The target is a translation initiation factor from Giardia intestinalis, possibly a single domain of it: MNAMSAADAGTSYKCPYRAIHIHIVKKGKKYTTQVVNINQSYNFDKIVKAIKRDLCCSAYVFDETDGTKSIHVRGNYYREIVEWLLRERIVKVKEQIKPHNAVQS

The starting design is a minibinder of 76 residues: MQEYRFRNFIFRIYIEDGYGRLTIRDRRGDRRYNIDPQKRDYSYVLDDFEDEPEDFRRVLRRVLRRLRRLIRREFQ

Here is the predicted structure of the unmutated complex.
Amino acid sequence: MNAMSAADAGTSYKCPYRAIHIHIVKKGKKYTTQVVNINQSYNFDKIVKAIKRDLCCSAYVFDETDGTKSIHVRGNYYREIVEWLLRERIVKVKEQIKPHNAVQS
Amino acid sequence: MQEYRFRNFIFRIYIEDGYGRLTIRDRRGDRRYNIDPQKRDYSYVLDDFEDEPEDFRRVLRRVLRRLRRLIRREFQ
Repeated sequence: MNAMSAADAGTSYKCPYRAIHIHIVKKGKKYTTQVVNINQSYNFDKIVKAIKRDLCCSAYVFDETDGTKSIHVRGNYYREIVEWLLRERIVKVKEQIKPHNAVQS
Repeated sequence: MQEYRFRNFIFRIYIEDGYGRLTIRDRRGDRRYNIDPQKRDYSYVLDDFEDEPEDFRRVLRRVLRRLRRLIRREFQ
């Protein structure tokens, strides 16, 4: 539970929470925002429904071949998804987010 | 549950947890779309596959029509 300590902070901050990976995948001129490693105990259908409502976007649950669920959003919604995940408390701190090919601005 | 095959895709339609559901399987995994019976808006599913050939898109439209009929029957 309290495995993280002050000593861990001294070696480069390492977030004690689950890493949430967000991949921006480009195919041709189109993007997909893929959110990976969300706690699998969540109801992914409800999460996707809320994302579609709140961000006015196209999204679906993706069942990976390893049996885990991820969320795919059509388009590059990196910033909006990060803010949404934090607001809904699915992500506790921004440091949990590990971007992959995210647009830098 | 109804299943349709086209090339390397498997489409499944069914009713579950108060939704009409469509899954589209390919080699990477399954995309799962949930259709709210009250809204009946499936046009964004077609948009996800706008770059696919017309024969694929024709199959997808047929599958979505059948899903809409299934939803209407179950939630009328």

The site centres on a target strand running from S58 to D63. The binder lays its fourth strand alongside, making backbone hydrogen bonds to target V61 and D63 and resting side chains on target Y60 and F62. Nearby, a target helix presents D45, while the target's basic K30 and R74 face acidic binder residues. All structures and binding outcomes here are computed predictions, not measurements.

## Variant 1: position 29

The first swap is G to M at position 29, where the binder's fourth strand only grazes target F62, D63 and T65. The variant is predicted to bind worse. It has no reliable placement on the target, so any explanation is tentative, but there may be little room for a long side chain. Glycine stays.

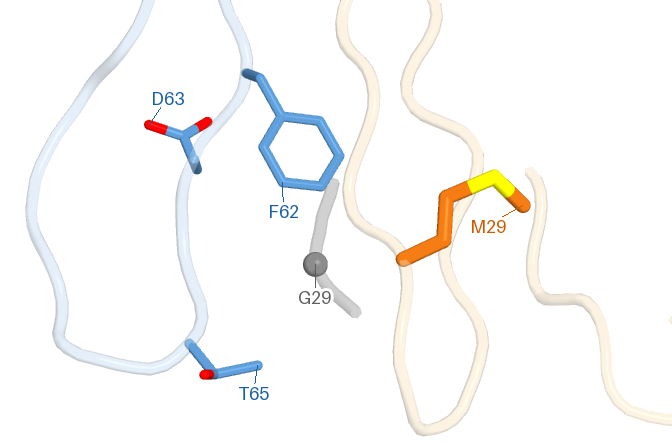
G to M at position 29, laid onto the earlier pose, with the old residue gray, the new one orange and target F62, D63 and T65 blue. Dashes in these pictures mark polar contacts in a single prediction; only those that persist from model to model count as bonds in the text.

## Variant 2: position 30

Next comes D to T at position 30. The aspartate pairs its backbone with target D63, bringing like charges together. Predicted affinity is far higher, and this becomes the best design so far. Threonine keeps the backbone hydrogen bond without the repulsion, and its beta-branched shape, forking close to the backbone, probably steadies the strand.

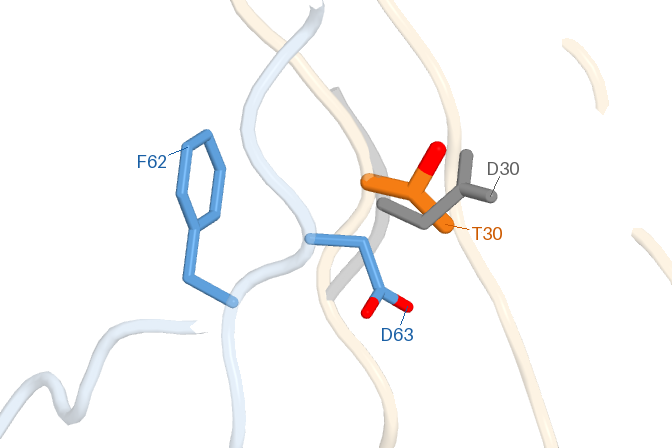
D to T at position 30, beside target F62 and D63.

## Variant 3: position 30

Swapping T to L at position 30 replaces the threonine whose backbone pairs with target D63. The result is a far poorer predicted binder, and T30 stays. No dependable binding arrangement emerges. Leucine is also neutral, which suggests that threonine's branching or hydroxyl matters beyond its lack of charge.

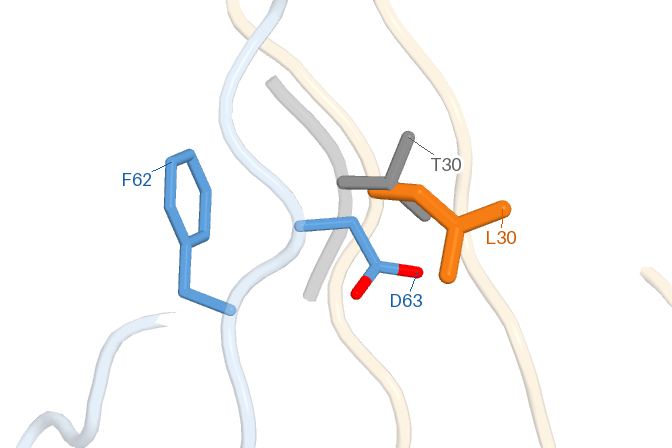
T to L at position 30, beside target F62 and D63.

## Variant 4: positions 28 and 48

This variant combines R to W at position 28 with D to Q at position 48. The loop arginine brushes target F62, E64 and T65, and the aspartate, in the binder's first helix, forms a salt bridge with target R74. Together the swaps are predicted to weaken binding greatly, and neither is kept. The pose is uncertain. Losing the charge pair is a plausible cause, but the bulky tryptophan could equally be responsible.

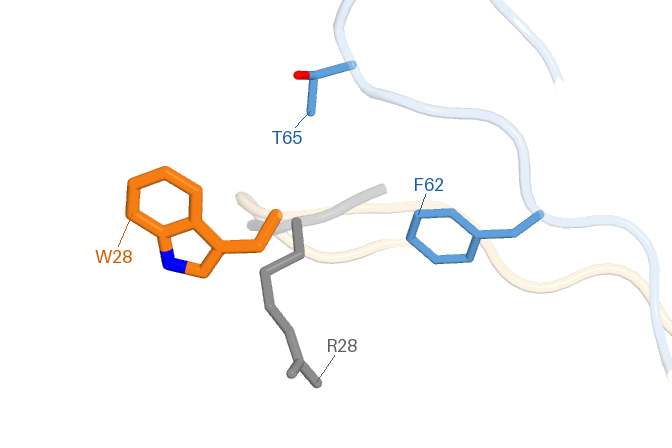
R to W at position 28, laid onto the earlier pose near target F62 and T65.

## Variant 5: position 30

With T to N at position 30, another small polar residue takes the place paired with target D63. Predicted affinity is much lower, so threonine remains. Asparagine keeps the backbone bond, adds a hydrogen bond to target D63 and lies against it, so contacts do not explain the loss. Its weaker preference for strands may.

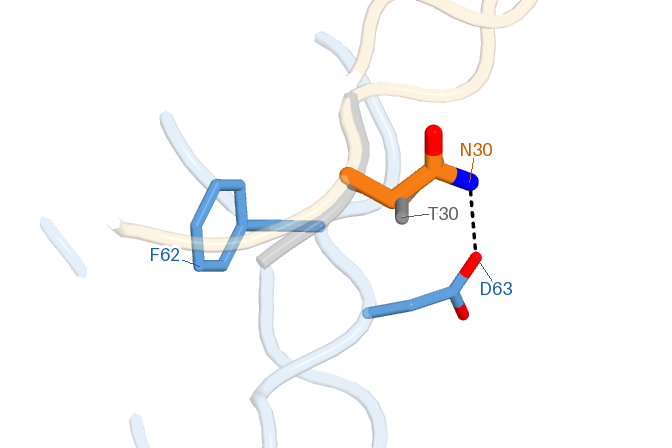
T to N at position 30, with target F62 and D63.

## Variant 6: position 31

The swap R to E at position 31 reverses the charge of a strand residue lying across target Y60 and F62. This variant is predicted to bind far worse and is set aside. It finds no convincing pose. Glutamate probably cannot cover the aromatic rings as arginine's long chain and flat, positive tip do.

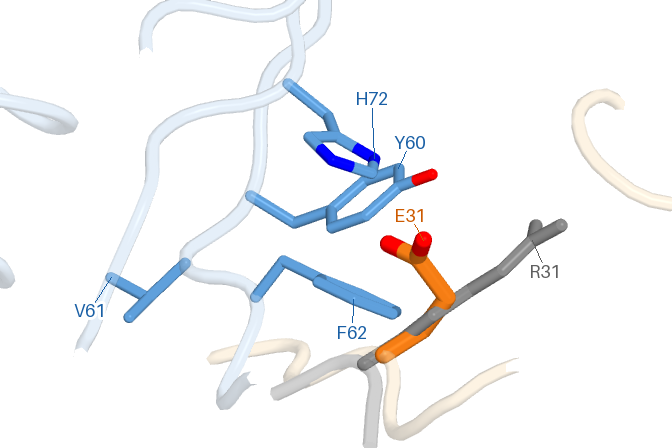
R to E at position 31, laid onto the earlier pose with target Y60, V61, F62 and H72.

## Variant 7: position 48

Here D to P at position 48 replaces the helix residue that bridges to target R74. Predicted affinity is far lower, and D48 stays. The binder's placement becomes unreliable. Proline removes the charge and tends to disrupt helices, and either effect could account for the loss.

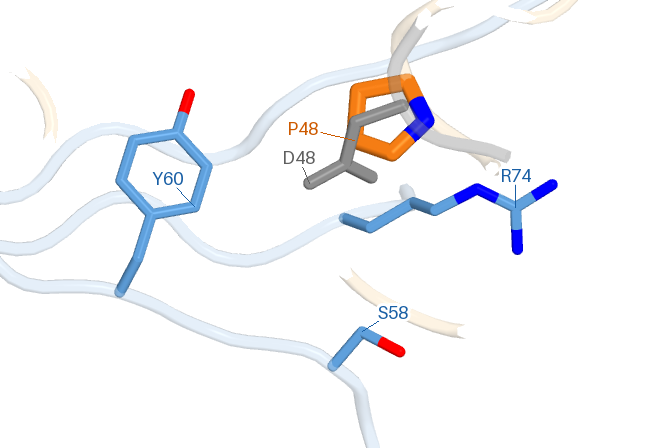
D to P at position 48, near target S58, Y60 and R74.

## Variant 8: position 50

Swapping E to Q at position 50 neutralizes a loop residue that rests on target K30 and forms salt bridges with it and target R74. The variant is a poorer predicted binder, so E50 is retained. Glutamine still touches target K30, but the bridges are gone. Because the side chains are so alike in shape, charge is the likely difference.

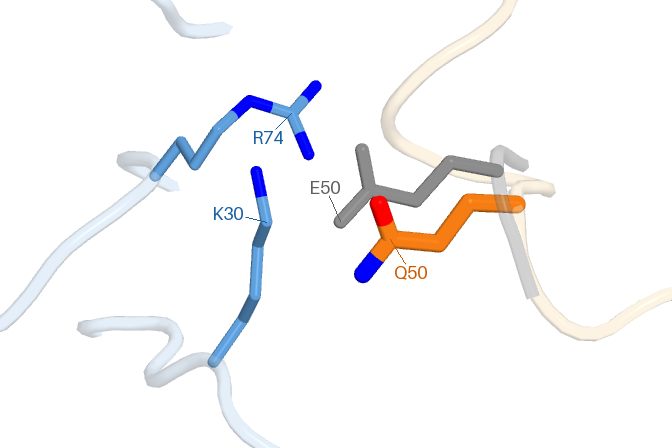
E to Q at position 50, with target K30 and R74.

## Variant 9: positions 19 and 33

This variant pairs Y to D at position 19 with Y to H at position 33. Binder Y19, in the third strand, hardly reaches target K49, while binder Y33 leans on target Y60. The combination is predicted to bind better, and both swaps carry forward.

Binder D19 forms a salt bridge with target K49, and binder H33 keeps the ring contact. Elsewhere, binder R32 gains a salt bridge to target D63, binder N34 gains a backbone hydrogen bond with target K52, and like-charge encounters with target D45 and K69 disappear. Better charge matching may explain the gain, though neither swap can be credited alone.

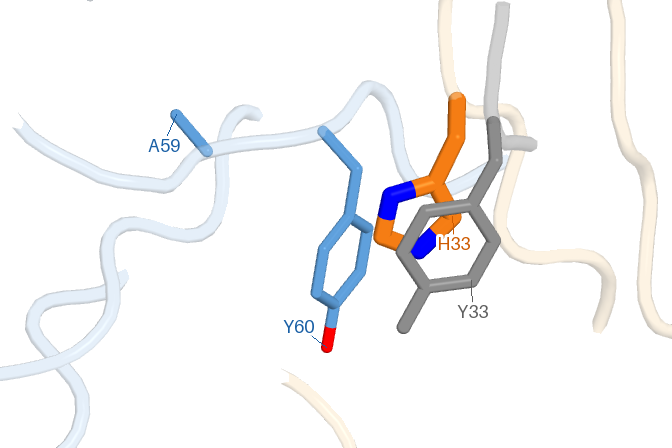
Y to H at position 33, beside target A59 and Y60.

## Variant 10: position 34

Next is N to V at position 34, a fourth-strand residue making a backbone hydrogen bond with target K52. The swap is predicted to strengthen binding greatly and joins the best design so far. Valine keeps that bond and nestles against target D45, V48 and K49, while binder D19 now also presses on target K49. A compact, nonpolar, strand-favoring side chain seems to suit this face of the target helix.

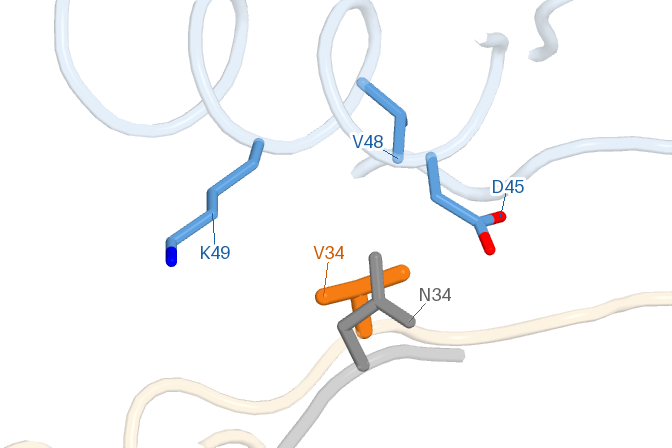
N to V at position 34, with target D45, V48 and K49.

## Variant 11: position 31

The swap R to Y at position 31 puts a ring where arginine covers target Y60 and F62. Predicted affinity is much lower, and arginine stays. Tyrosine touches the same residues, so the contacts leave the drop unexplained. Arginine's positive charge or flexibility may be what counts.

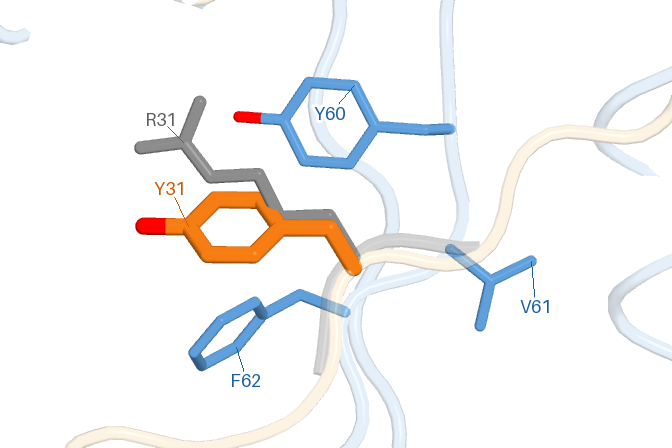
R to Y at position 31, with target Y60, V61 and F62.

## Variant 12: position 47

Swapping D to E at position 47 lengthens a helix side chain that sits against target R74. Predicted affinity is about the same, and D47 is retained. Glutamate makes a salt bridge with target R74 and a backbone hydrogen bond with target K30. The cost of ordering a more flexible side chain may offset these contacts.

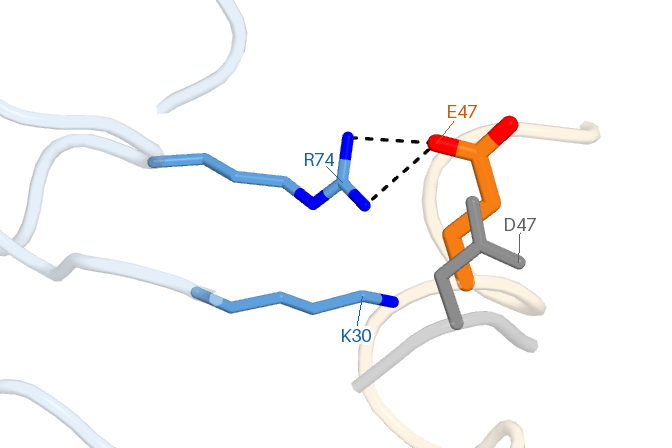
D to E at position 47, near target K30 and R74.

## Variant 13: position 33

With H to I at position 33, a branched hydrocarbon replaces the ring resting on target Y60. This is a far poorer predicted binder, so histidine stays. No trustworthy pose results. Tyrosine and histidine both make the contact, suggesting that a flat ring matters more here than isoleucine's liking for strands.

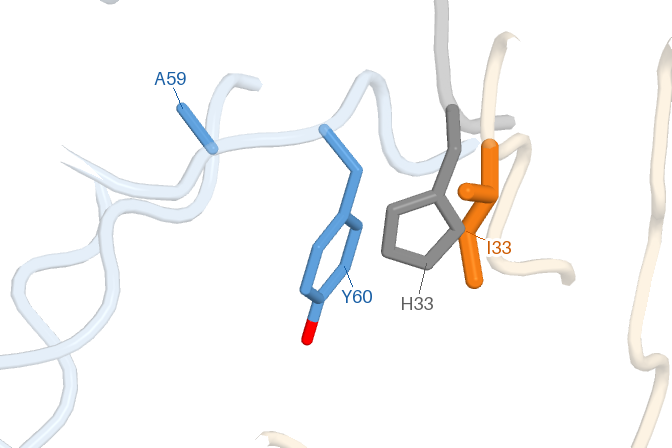
H to I at position 33, beside target A59 and Y60.

## Variant 14: positions 29 and 48

Here G to L at position 29 accompanies D to E at position 48. The glycine skims target F62, D63 and T65, and the aspartate bridges to target R74. The variant is predicted to bind much worse, and both swaps are dropped. The binder sits differently, with its L29 against target Y42, I47, E88 and I90 and its E48 making a backbone hydrogen bond with target N39. Bulk at position 29 may disfavor the original arrangement, consistent with the methionine result, but the swaps cannot be separated.

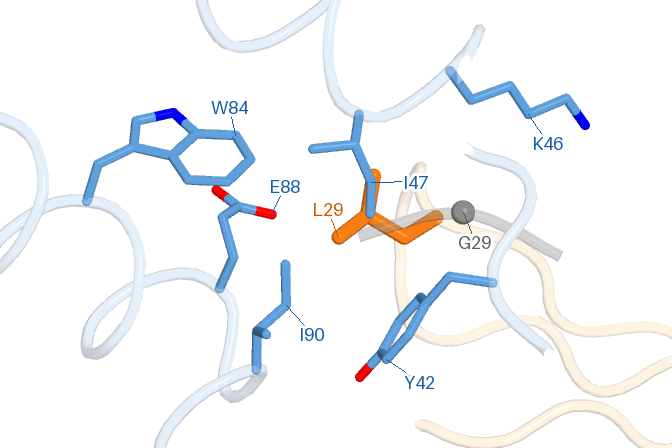
G to L at position 29, with the old binder laid onto the new pose near target Y42, K46, I47, W84, E88 and I90.

## Variant 15: position 39

The swap K to E at position 39 changes a loop residue with no lasting target contact. Predicted affinity is higher, making this the best design so far. Glutamate forms a salt bridge with target K52. The benefit may come more broadly from replacing a positive charge with a negative one near the target's lysines.

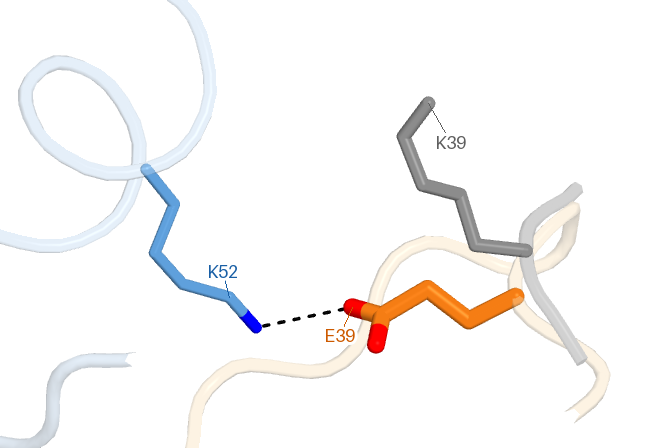
K to E at position 39, with target K52.

## Variant 16: position 47

Swapping D to G at position 47 removes the side chain lying against target R74. The variant is predicted to bind about equally well and is not carried forward. Glycine makes only glancing contact with that arginine. With aspartate, glutamate and glycine faring alike, this side chain probably contributes little.

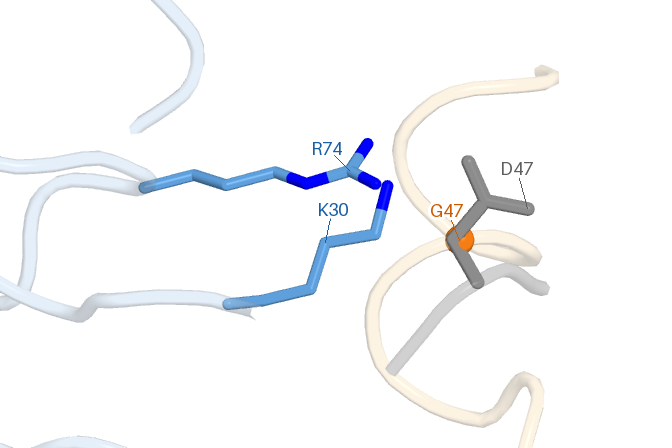
D to G at position 47, near target K30 and R74.

## Variant 17: position 31

Here R to P at position 31 replaces the arginine spanning target Y60 and F62. The swap is predicted to weaken binding sharply, and R31 remains. The complex has no well-defined arrangement. Proline likely both gives up arginine's hold on the rings and distorts the pairing strand.

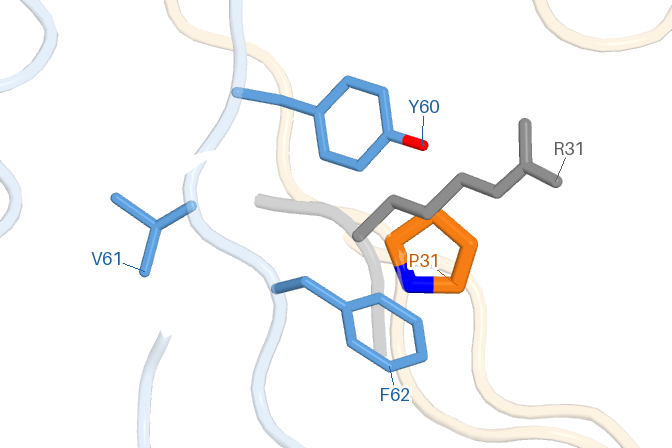
R to P at position 31, laid onto the earlier pose with target Y60, V61 and F62.

## Variant 18: position 39

The swap E to D at position 39 shortens the side chain that bridges to target K52. Predicted affinity is essentially unchanged, and E39 stays. Aspartate holds no steady contact with the target, which suggests that the earlier gain owes more to charge reversal than to a particular salt bridge.

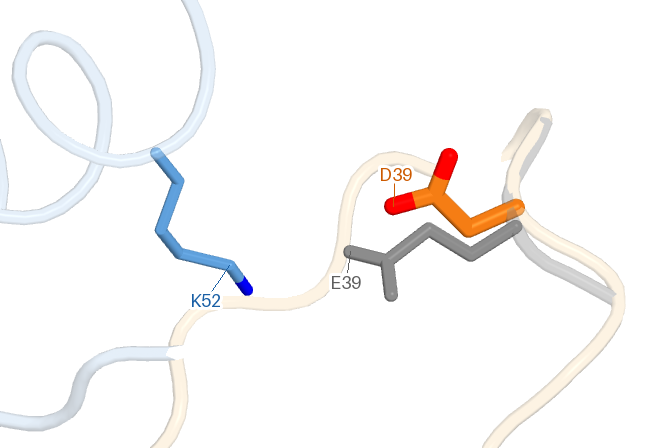
E to D at position 39, with target K52.

## What the target wants

The best design overall is variant 15, which is predicted to bind far better than the start. It carries Y to D at position 19, D to T at 30, Y to H at 33, N to V at 34 and K to E at 39.

Its sequence is: MQEYRFRNFIFRIYIEDGDGRLTIRDRRGTRRHVIDPQERDYSYVLDDFEDEPEDFRRVLRRVLRRLRRLIRREFQ

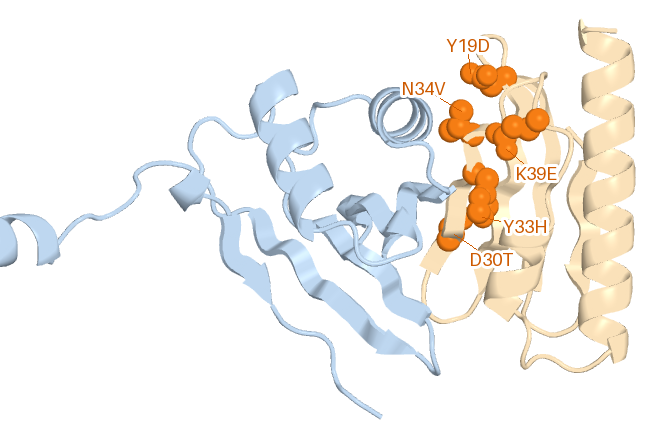
The whole final complex, with the target pale blue, the binder pale orange and side chains that differ from the start as orange spheres.

The predictions favor an interface carried by binder positions 30 to 34, a strand paired with target V61 and D63. They prefer neutral, beta-branched threonine at 30, arginine at 31 over target Y60 and F62, a flat ring at 33, and compact, nonpolar valine at 34 against the target helix. Binder R21 and R32 form salt bridges with target D45, though no variant tests them.

Around this strand, the predictions favor acidic residues facing the target's basic ones: position 39 near target K52, position 48 at target R74 and, on the evidence of a paired swap, position 19 at target K49. Glutamate is also preferred to glutamine at 50, although it is not among the final design's contacts, and position 47 is tolerant. The changes to avoid in the binder are bulk at 29, proline at 31 or 48, and giving up T30, R31 or the ring at 33, even for a residue that appears to touch the target just as much.